# Fitting an antibody to a strand and loops of CobU

How does an antibody hold a surface that mixes a large aromatic ring, stretches of glycine-exposed backbone and a few charges? Rings call for nonpolar company, backbone calls for well-aimed hydrogen bonds, and charges need a partner or access to water. That is the problem posed by our site on CobU, a cobalamin biosynthesis protein from Anoxybacillus. Nothing here has been assayed: every structure and every effect on binding is a model's prediction.

Here is the target: MHFVSGGAFQGKRKWVNAHYSFTHTPYSWYCAYENMFPLPHDETASVVVLEGIEHWIREYFFPYTDDEKEAIMSYIYAWERWEKEKKRTVIWIGCDISQGIVPIDSHERAWRDAVGWTYQQLARICSRVDYIWCGMNEQIK

And here is the starting antibody Fv: VH: QVQLVQSGAEVKKPGASVKVSCKASGYNFTSYMTSWVRQAPGQGLEWMGVISASGIKFYAQKLQGRVTMTTDTSTSTAYMELRSLRSDDTAVYYCARDSEEGLGVWGQGTTVTVSS VL: DIQMTQSPSSLSASVGDRVTITCRASEDIDDHLSWYQQKPGKAPKLLIYAASSLYTGVPSRFSGSGSGTDFTLTISSLQPEDFATYYCQQSEIGITFGQGTKLEIK

Backbone model:
């Protein structure tokens, strides 16, 4: 799997489109602001983009205890298995929400911590990791 | 109050190196990247690079191989080192806090003069 | 490399005038354009980001417009403190500054 991170408005979506050149490949693109998190068994495309995992964590994995973290990991591993079963590609796009002012609200802080932890797991599991800044990439893994 | 305080002016000979410091205060240093921008006398602004507290960095292509940016999170300080100095590296060197709103907070500048 | 070209390179104006400065990108940069003001011997100050968003503490007489390749900074009624050099800056692919526009007292 490929994990692409970076701050808000840094061109992550545009970079992924340019890097993979989707104009010649059947793909599904799931945006967390428009879709509930998709399940691998329903997917028929060979390339899947999962954009906004930080928002799915916020909306569907509250209160971010060990049980929710285990569910997040099971979800990530399910997509890894889906990718490995056939010639498939899974791309995760996550906003680096550690940038900027730290929230005063305890729920917002717990969410930031859960996202940070999840991103560390994605970086460990994914075979490639890129950080995007002003349309440029730094390949970290 | 949010501020960036840079090290003092430096005079260097061609072929030497310079390391400029930029100490941040009044904000969470690990939550922002730090950009470096220089300005030669009577010239415009030239972006040099950016670094995060975690060590993610991007350098301007023309400076690749001559520039190194580092951070010390324990002191909330960013550093920029420029090697193999030439006379056309004479400039004021600025650090700036980089965010999605752009370069909103700037250091006072560090004058580096390269002369034989 | 994205080239940023400002126009004019310099201009003279009087207090109270409406001033327009343009910036052209060599390729499409969407709305990833910022404007800065710099006075002699001082660091630049951010005025506008994302083409049209006013940075905090910047007077409302400053406004930005445009998208794609053509951008404009407007000062609706020029004040004595507005005489400075103005820079545009793209952030679509890296960071590139325009060459600057010097605004002088007529």
């Amino acid at each position: 799997m490929h994990f692409v991170s970076g701050g808000a408005f840094q061109g992550k979506r545009k970079w992924v489109n340019a890097h993979y050149s989707f104009t010649h490949t059947p793909y599904s693109w799931y945006c967390a602001y428009e879709n509930m998190f998709p399940l691998p068994h329903d997917e028929t495309a060979s390339v899947v983009v999962l954009e906004g995992i930080e928002h799915w964590i916020r909306e569907y994995f509250f209160p971010y205890t060990d049980d929710e973290k285990e569910a997040i990991m099971s979800y990530i591993y399910a997509w890894e298995r889906w990718e490995k079963e056939k010639k498939r590609t899974v791309i995760w796009i996550g906003c680096d929400i550690s940038q900027g002012i730290v929230p005063i609200d305890s729920h917002e802080r717990a969410w930031r911590d859960a996202v940070g932890w999840t991103y560390q797991q994605l970086a460990r599991i994914c075979s490639r990791v890129d950080y995007i800044w002003c349309g440029m990439n730094e390949q970290i893994k | 109050q949010v501020q960036l305080v840079q090290s003092g002016a430096e005079v260097k000979k061609p072929g030497a190196s310079v390391k400029v410091s930029c100490k941040a205060s009044g904000y969470n240093f690990t939550s922002y990247m730090t950009s470096w921008v220089r300005q030669a006398p009577g010239q415009g602004l030239e972006w040099m690079g950016v670094i995060s507290a975690s060590g993610i960095k991007f350098y301007a292509q023309k400076l690749q191989g001559r520039v190194t940016m580092t951070t010390d999170t324990s002191t909330s300080t960013a550093y920029m080192e420029l090697r193999s100095l030439r006379s056309d590296d004479t400039a004021v060197y600025y650090c700036a806090r980089d965010s999605e709103e752009g370069l909103g907070v700037w250091g006072q500048g560090t004058t580096v003069t390269v002369s034989s | 490399d994205i080239q940023m070209t400002q126009s004019p390179s310099s201009l003279s104006a009087s207090v109270g005038d409406r001033v327009t400065i343009t910036c052209r990108a060599s390729e499409d940069i969407d709305d990833h354009l910022s404007w800065y003001q710099q006075k002699p011997g001082k660091a630049p100050k951010l005025l506008i980001y994302a083409a049209s968003s006013l940075y905090t503490g910047v007077p409302s007489r400053f406004s930005g417009s445009g998208s794609g390749t053509d951008f404009t900074l407007t000062i609706s009624s020029l004040q004595p403190e507005d005489f400075a050099t103005y820079y545009c800056q793209q952030s679509e692919i890296g960071i590139t500054f325009g060459q600057g526009t010097k605004l002088e007292i007529k």

Numbering runs sequentially along each chain, without an antibody numbering scheme.

At the outset, heavy-chain M33, W47 and V50 and light-chain I95 gather around target W133. Heavy-chain F58 lies across that tryptophan and target M136, N137 and E138, while heavy-chain I56 meets target Y131. Heavy-chain S31 hydrogen-bonds to the backbone of target S98 and G100. Light-chain E92 forms a salt bridge with target K14, and its backbone and that of light-chain G94 bond to target G135 and C134, respectively.

We build each variant on the best design so far, the incumbent, which for now is this starting antibody.

## Heavy-chain F58N and light-chain S91M/E92T

Against the target, this variant is predicted to perform far worse than the incumbent. The model cannot place it reliably, so we can only reason from what has been removed. In CDR-H2, a small amide replaces the ring that spans target W133 and M136 through E138. In CDR-L3, threonine cannot supply the charge that pairs with target K14, and methionine adds bulk where serine just grazes target C134. Any of these could contribute, and we keep none.

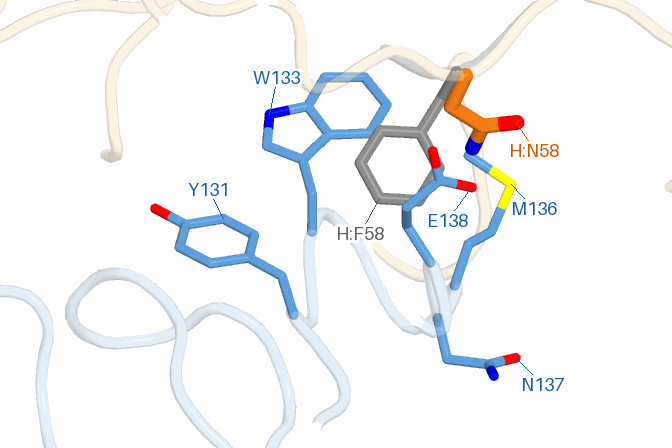
Heavy-chain F58N, laid onto the earlier design's pose near target W133 and M136 through E138, with the old side chain gray, the new one orange and target residues blue. Each close-up shows one of several predicted models, with close polar atoms joined by dashes; only those that persist from model to model count as bonds in the text.

## Heavy-chain N28A/S31T

This variant's predicted engagement with the target likely remains steady. Both mutations lie in CDR-H1. Alanine gives up only a faint brush with target V102. Threonine, which retains a hydroxyl, preserves the bonds to target G100 and the contact with Q99, but loses the bond to target S98. That bond appears dispensable here. With no gain, the incumbent stays.

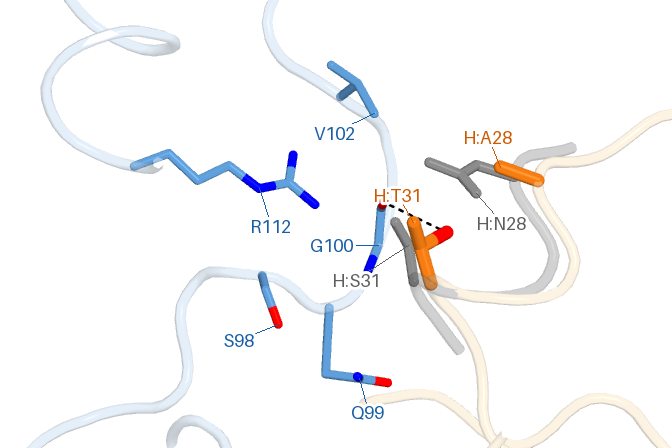
Heavy-chain N28A/S31T beside target S98, Q99, G100 and V102.

## Heavy-chain V50R/F58L

Per the model, V50R/F58L probably impairs recognition of the target severely. Again, no trustworthy pose emerges. Both original CDR-H2 residues rest against target W133. Arginine brings a long, charged chain into that nonpolar cluster, and leucine, though hydrophobic, lacks phenylalanine's broad face. Both variants that remove the ring at position 58 have fared very badly, which suggests it matters, although neither tests it alone. We discard the pair.

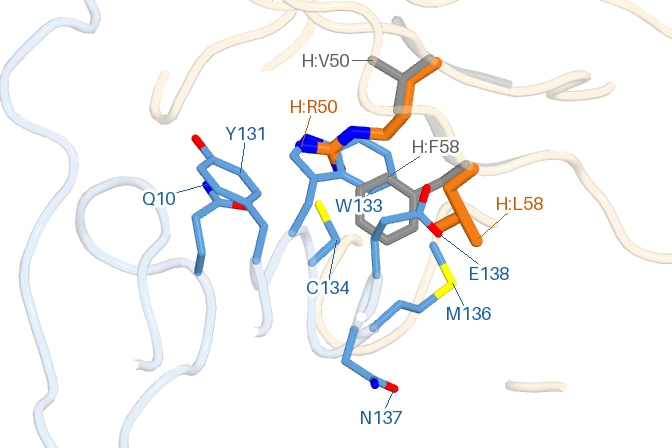
Heavy-chain V50R/F58L, laid onto the earlier design's pose near target Y131, W133 and M136.

## Heavy-chain S31L and light-chain D30W

Against the target, this pair makes for a worse predicted binder. Leucine keeps the backbone-to-backbone bond with target G100, but loses serine's side-chain hydrogen bonds and its close fit against target Q99 and G100. In CDR-L1, tryptophan stays as marginal to target K14 as aspartate was, while removing a negative charge near that lysine. The added hydrophobic bulk seems to find nothing useful to cover, so the incumbent stands.

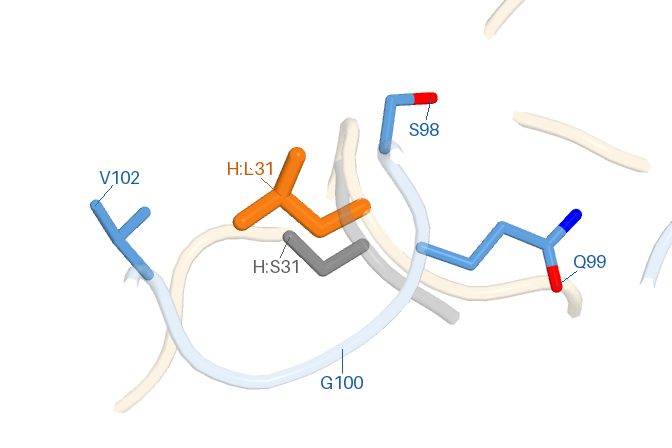
Heavy-chain S31L next to target S98, Q99 and G100.

## Heavy-chain I56T/D98E

When we evaluate I56T/D98E, the prediction is that it hurts binding. Threonine in CDR-H2 still meets target Y131. The longer glutamate in CDR-H3 now leans on target W133, which aspartate hardly reached, and heavy-chain K57 gains a backbone hydrogen bond to target E138. So why the decline? The contacts alone do not say. Perhaps threonine offers the tyrosine less nonpolar surface, or a carboxylate is costly to bury against tryptophan. Neither mutation is retained.

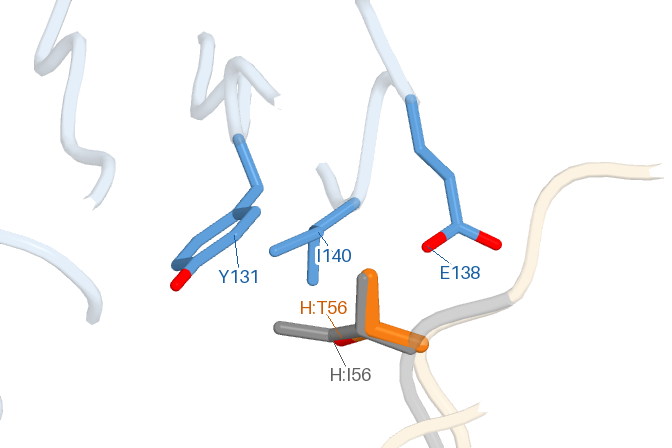
Heavy-chain I56T among target Y131, E138 and I140.

## Heavy-chain S31G/D98S

In this binder, S31G/D98S is not expected to alter binding appreciably. Glycine, like leucine before it, retains only the backbone bond to target G100, and the new CDR-H3 serine remains at the fringe of target W133. So the hydroxyl at heavy-chain 31 looks optional. If that position contributed to the leucine variant's decline, bulk is a likelier reason than lost hydrogen bonds. We stay with the incumbent.

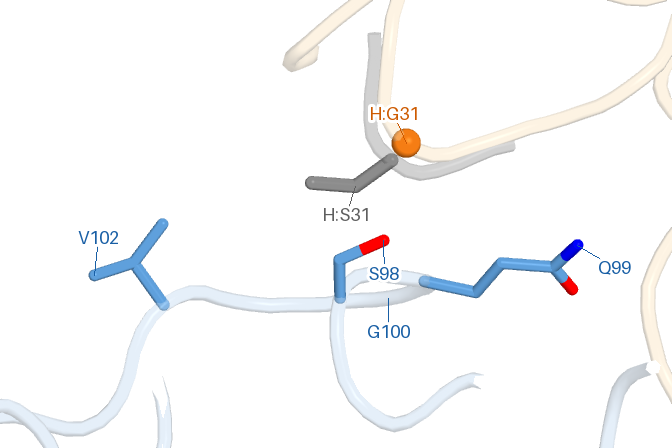
Heavy-chain S31G alongside target S98, Q99 and G100.

## Heavy-chain D98N and light-chain E92Y/I95L

This variant is computed to perform on par with the incumbent. Tyrosine gives up the salt bridge to target K14 and the backbone bond to target G135, but lies against the lysine and hydrogen-bonds to it. Leucine keeps isoleucine's contact with target W133, asparagine settles against that same ring, and heavy-chain K57 again bonds through backbone to target E138. The salt bridge seems replaceable, at least in this company, but nothing is carried forward.

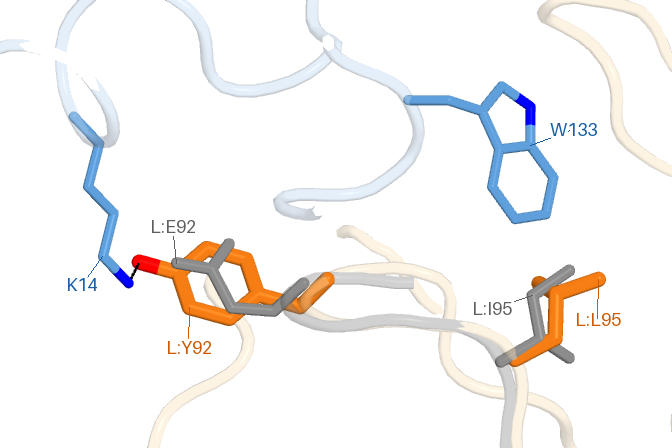
Light-chain E92Y/I95L with target K14 and W133.

## Heavy-chain F58Y/D98G

The F58Y/D98G variant's modelled engagement with the target likely fades. Tyrosine preserves phenylalanine's contacts and adds a hydrogen bond to the backbone of target Y131, while glycine loses even the weak touch on target W133. Notice that an extra hydrogen bond guarantees nothing. The hydroxyl may pay for shedding water, or glycine may loosen CDR-H3; we cannot separate the two. The incumbent is unchanged.

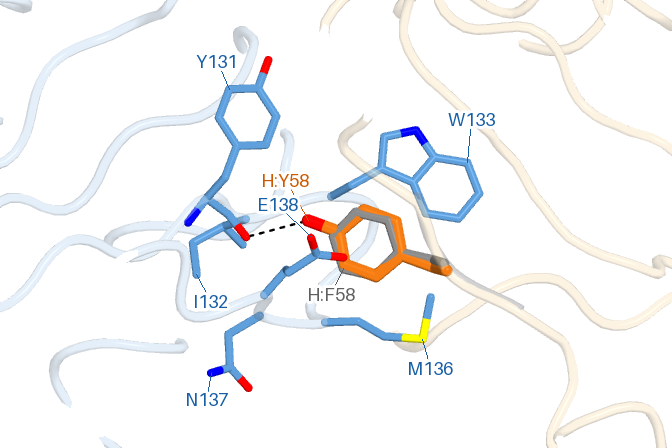
Heavy-chain F58Y near target Y131, W133 and M136 through E138.

## Heavy-chain T30Q/V50T and light-chain I93Y

Per the model, this combination probably enhances recognition of the target. In CDR-L3, isoleucine only skims target C134 and M136, whereas tyrosine lies against G135 and M136. A flat ring suits exposed glycine backbone and a pliable methionine. Heavy-chain W47, in the framework, now also reaches target M136, and heavy-chain F58 reaches target Y131.

Meanwhile, threonine, similar in shape to valine, keeps the contact with target W133, and glutamine remains peripheral to target Q99. The tyrosine is a tempting explanation, but it is not isolated. All three mutations enter the new incumbent.

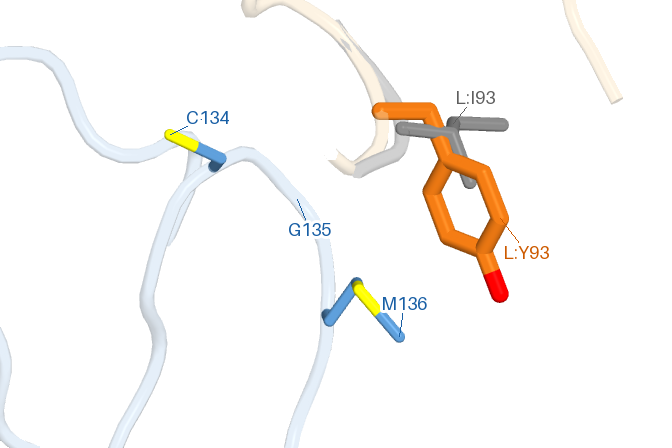
Light-chain I93Y beside target C134, G135 and M136.

## Heavy-chain Y32F and light-chain I95L

Against the target, these mutations make for a better predicted binder. Without its hydroxyl, the CDR-H1 ring keeps its contact with target G100 and extends to I101, plausibly a more comfortable nonpolar fit. Leucine still rests against target W133. We have seen I95L in a neutral variant, which hints at a role for Y32F, but the surrounding residues differed. We carry both forward.

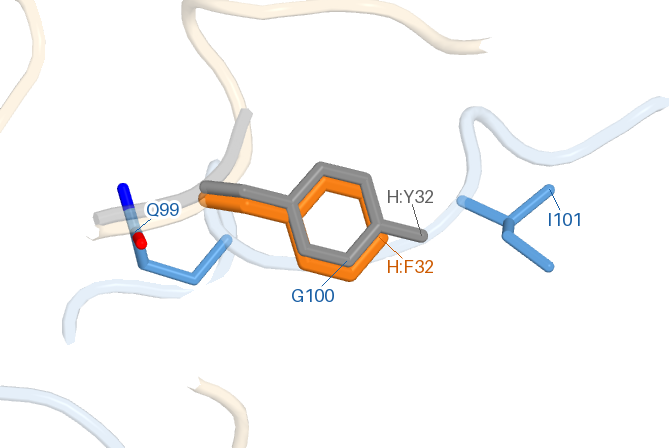
Heavy-chain Y32F next to target Q99, G100 and I101.

## Heavy-chain K57R and light-chain L95R

Evaluated together, these mutations are predicted neither to help nor to hurt binding. The CDR-H2 arginine, like the lysine, scarcely meets target E138. The CDR-L3 arginine maintains leucine's contact with target W133, perhaps because its methylenes and flat guanidinium can both lie along an aromatic ring. Charge is therefore not excluded everywhere around this tryptophan. Still, the incumbent remains.

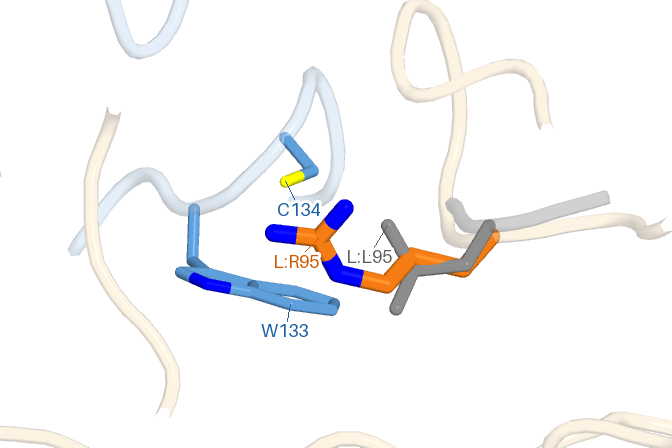
Light-chain L95R by target W133 and C134.

## Heavy-chain S31K/T50V/D98N

In this binder, S31K/T50V/D98N is expected to reduce binding. In the current incumbent, heavy-chain S31 hydrogen-bonds to target R112. Lysine keeps the bonds to target S98 and G100, but trades the R112 bond for a positive charge close to that arginine, a plausible source of repulsion. Heavy-chain I56 also loses a contact with target I140. Valine and asparagine both touch target W133, as their predecessors do, though they could still share the blame. We drop all three.

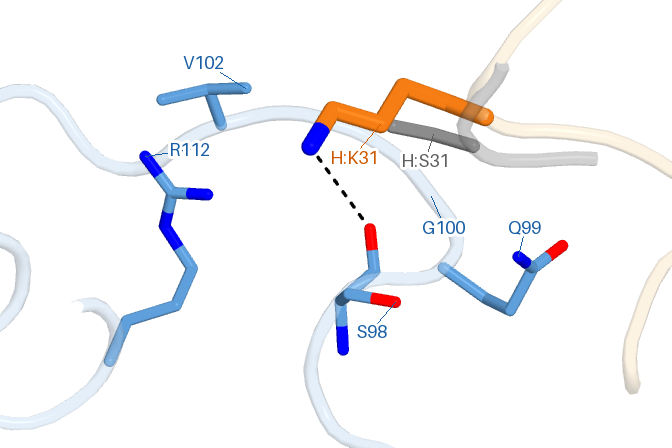
Heavy-chain S31K near target S98, G100 and R112.

## Heavy-chain D98F and light-chain H32K

Against the target, this variant is predicted to perform better than the incumbent. By now the CDR-H3 aspartate lies against target W133; phenylalanine keeps that contact and extends it to target C134. An aromatic ring can cover these residues without the cost of burying a charge. In CDR-L1, lysine only brushes target F9, as histidine did. The contacts point toward the phenylalanine, without proving it, and both mutations join the incumbent.

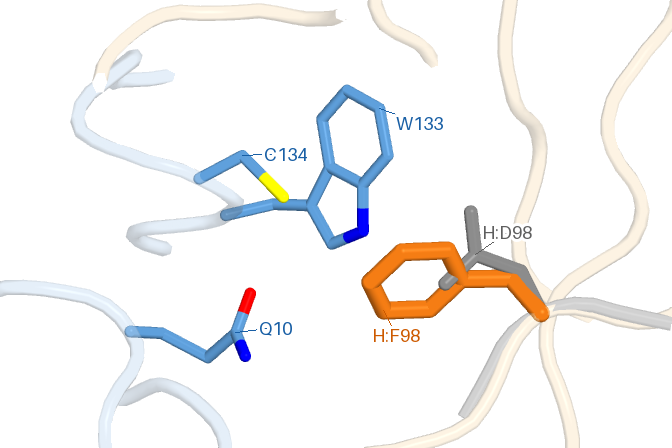
Heavy-chain D98F with target Q10, W133 and C134.

## Heavy-chain F98G and light-chain G94K

This variant's computed engagement with the target likely weakens. Glycine in CDR-H3 abandons the contacts with target W133 and C134. Lysine in CDR-L3 preserves the backbone bond to target C134 and adds contact with M136, yet the pair is a net loss. That fits a useful role for the phenylalanine, although replacing the light-chain glycine could also strain its loop. We keep the incumbent.

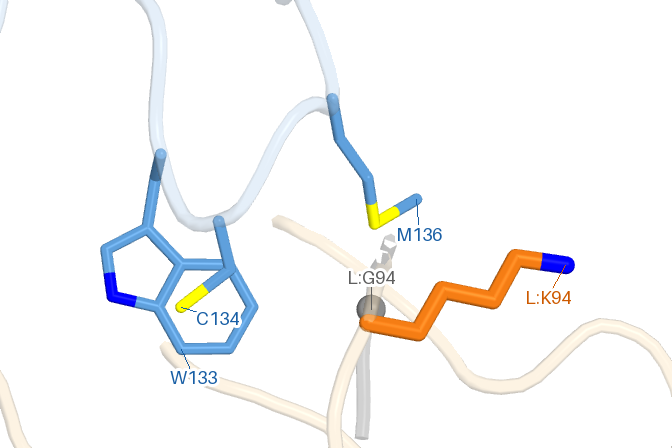
Light-chain G94K near target W133, C134 and M136.

## What this target wants

The best design overall carries heavy-chain T30Q/Y32F/V50T/D98F and light-chain H32K/I93Y/I95L. It has a confidently modelled interface and is predicted to bind far better than the start.

Here is its sequence: VH: QVQLVQSGAEVKKPGASVKVSCKASGYNFQSFMTSWVRQAPGQGLEWMGTISASGIKFYAQKLQGRVTMTTDTSTSTAYMELRSLRSDDTAVYYCARFSEEGLGVWGQGTTVTVSS VL: DIQMTQSPSSLSASVGDRVTITCRASEDIDDKLSWYQQKPGKAPKLLIYAASSLYTGVPSRFSGSGSGTDFTLTISSLQPEDFATYYCQQSEYGLTFGQGTKLEIK

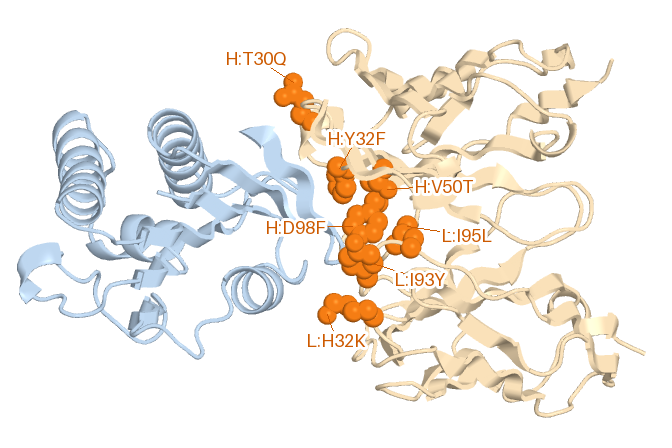
The whole final complex, with the target pale blue, the binder pale orange and side chains that differ from the start as orange spheres.

Remembering that the mutations always came in groups, the predictions favor a largely nonpolar enclosure for target W133. Heavy-chain F58 and F98 supply aromatic faces, supported by heavy-chain M33 and W47, a compact residue at heavy-chain 50, and light-chain 95, which is more permissive. Around that center, they favor a ring at light-chain 93 over target G135 and M136, isoleucine at heavy-chain 56 by target Y131, and phenylalanine at heavy-chain 32 against target G100.

The polar contacts call for a small residue at heavy-chain 31, the backbone bond from light-chain G94 to target C134, and a partner for target K14 at light-chain 92, whether glutamate or possibly tyrosine.

The predictions argue against losing the ring at heavy-chain 58, and against arginine at heavy-chain 50, glycine at heavy-chain 98, and bulk or positive charge at heavy-chain 31, near target R112.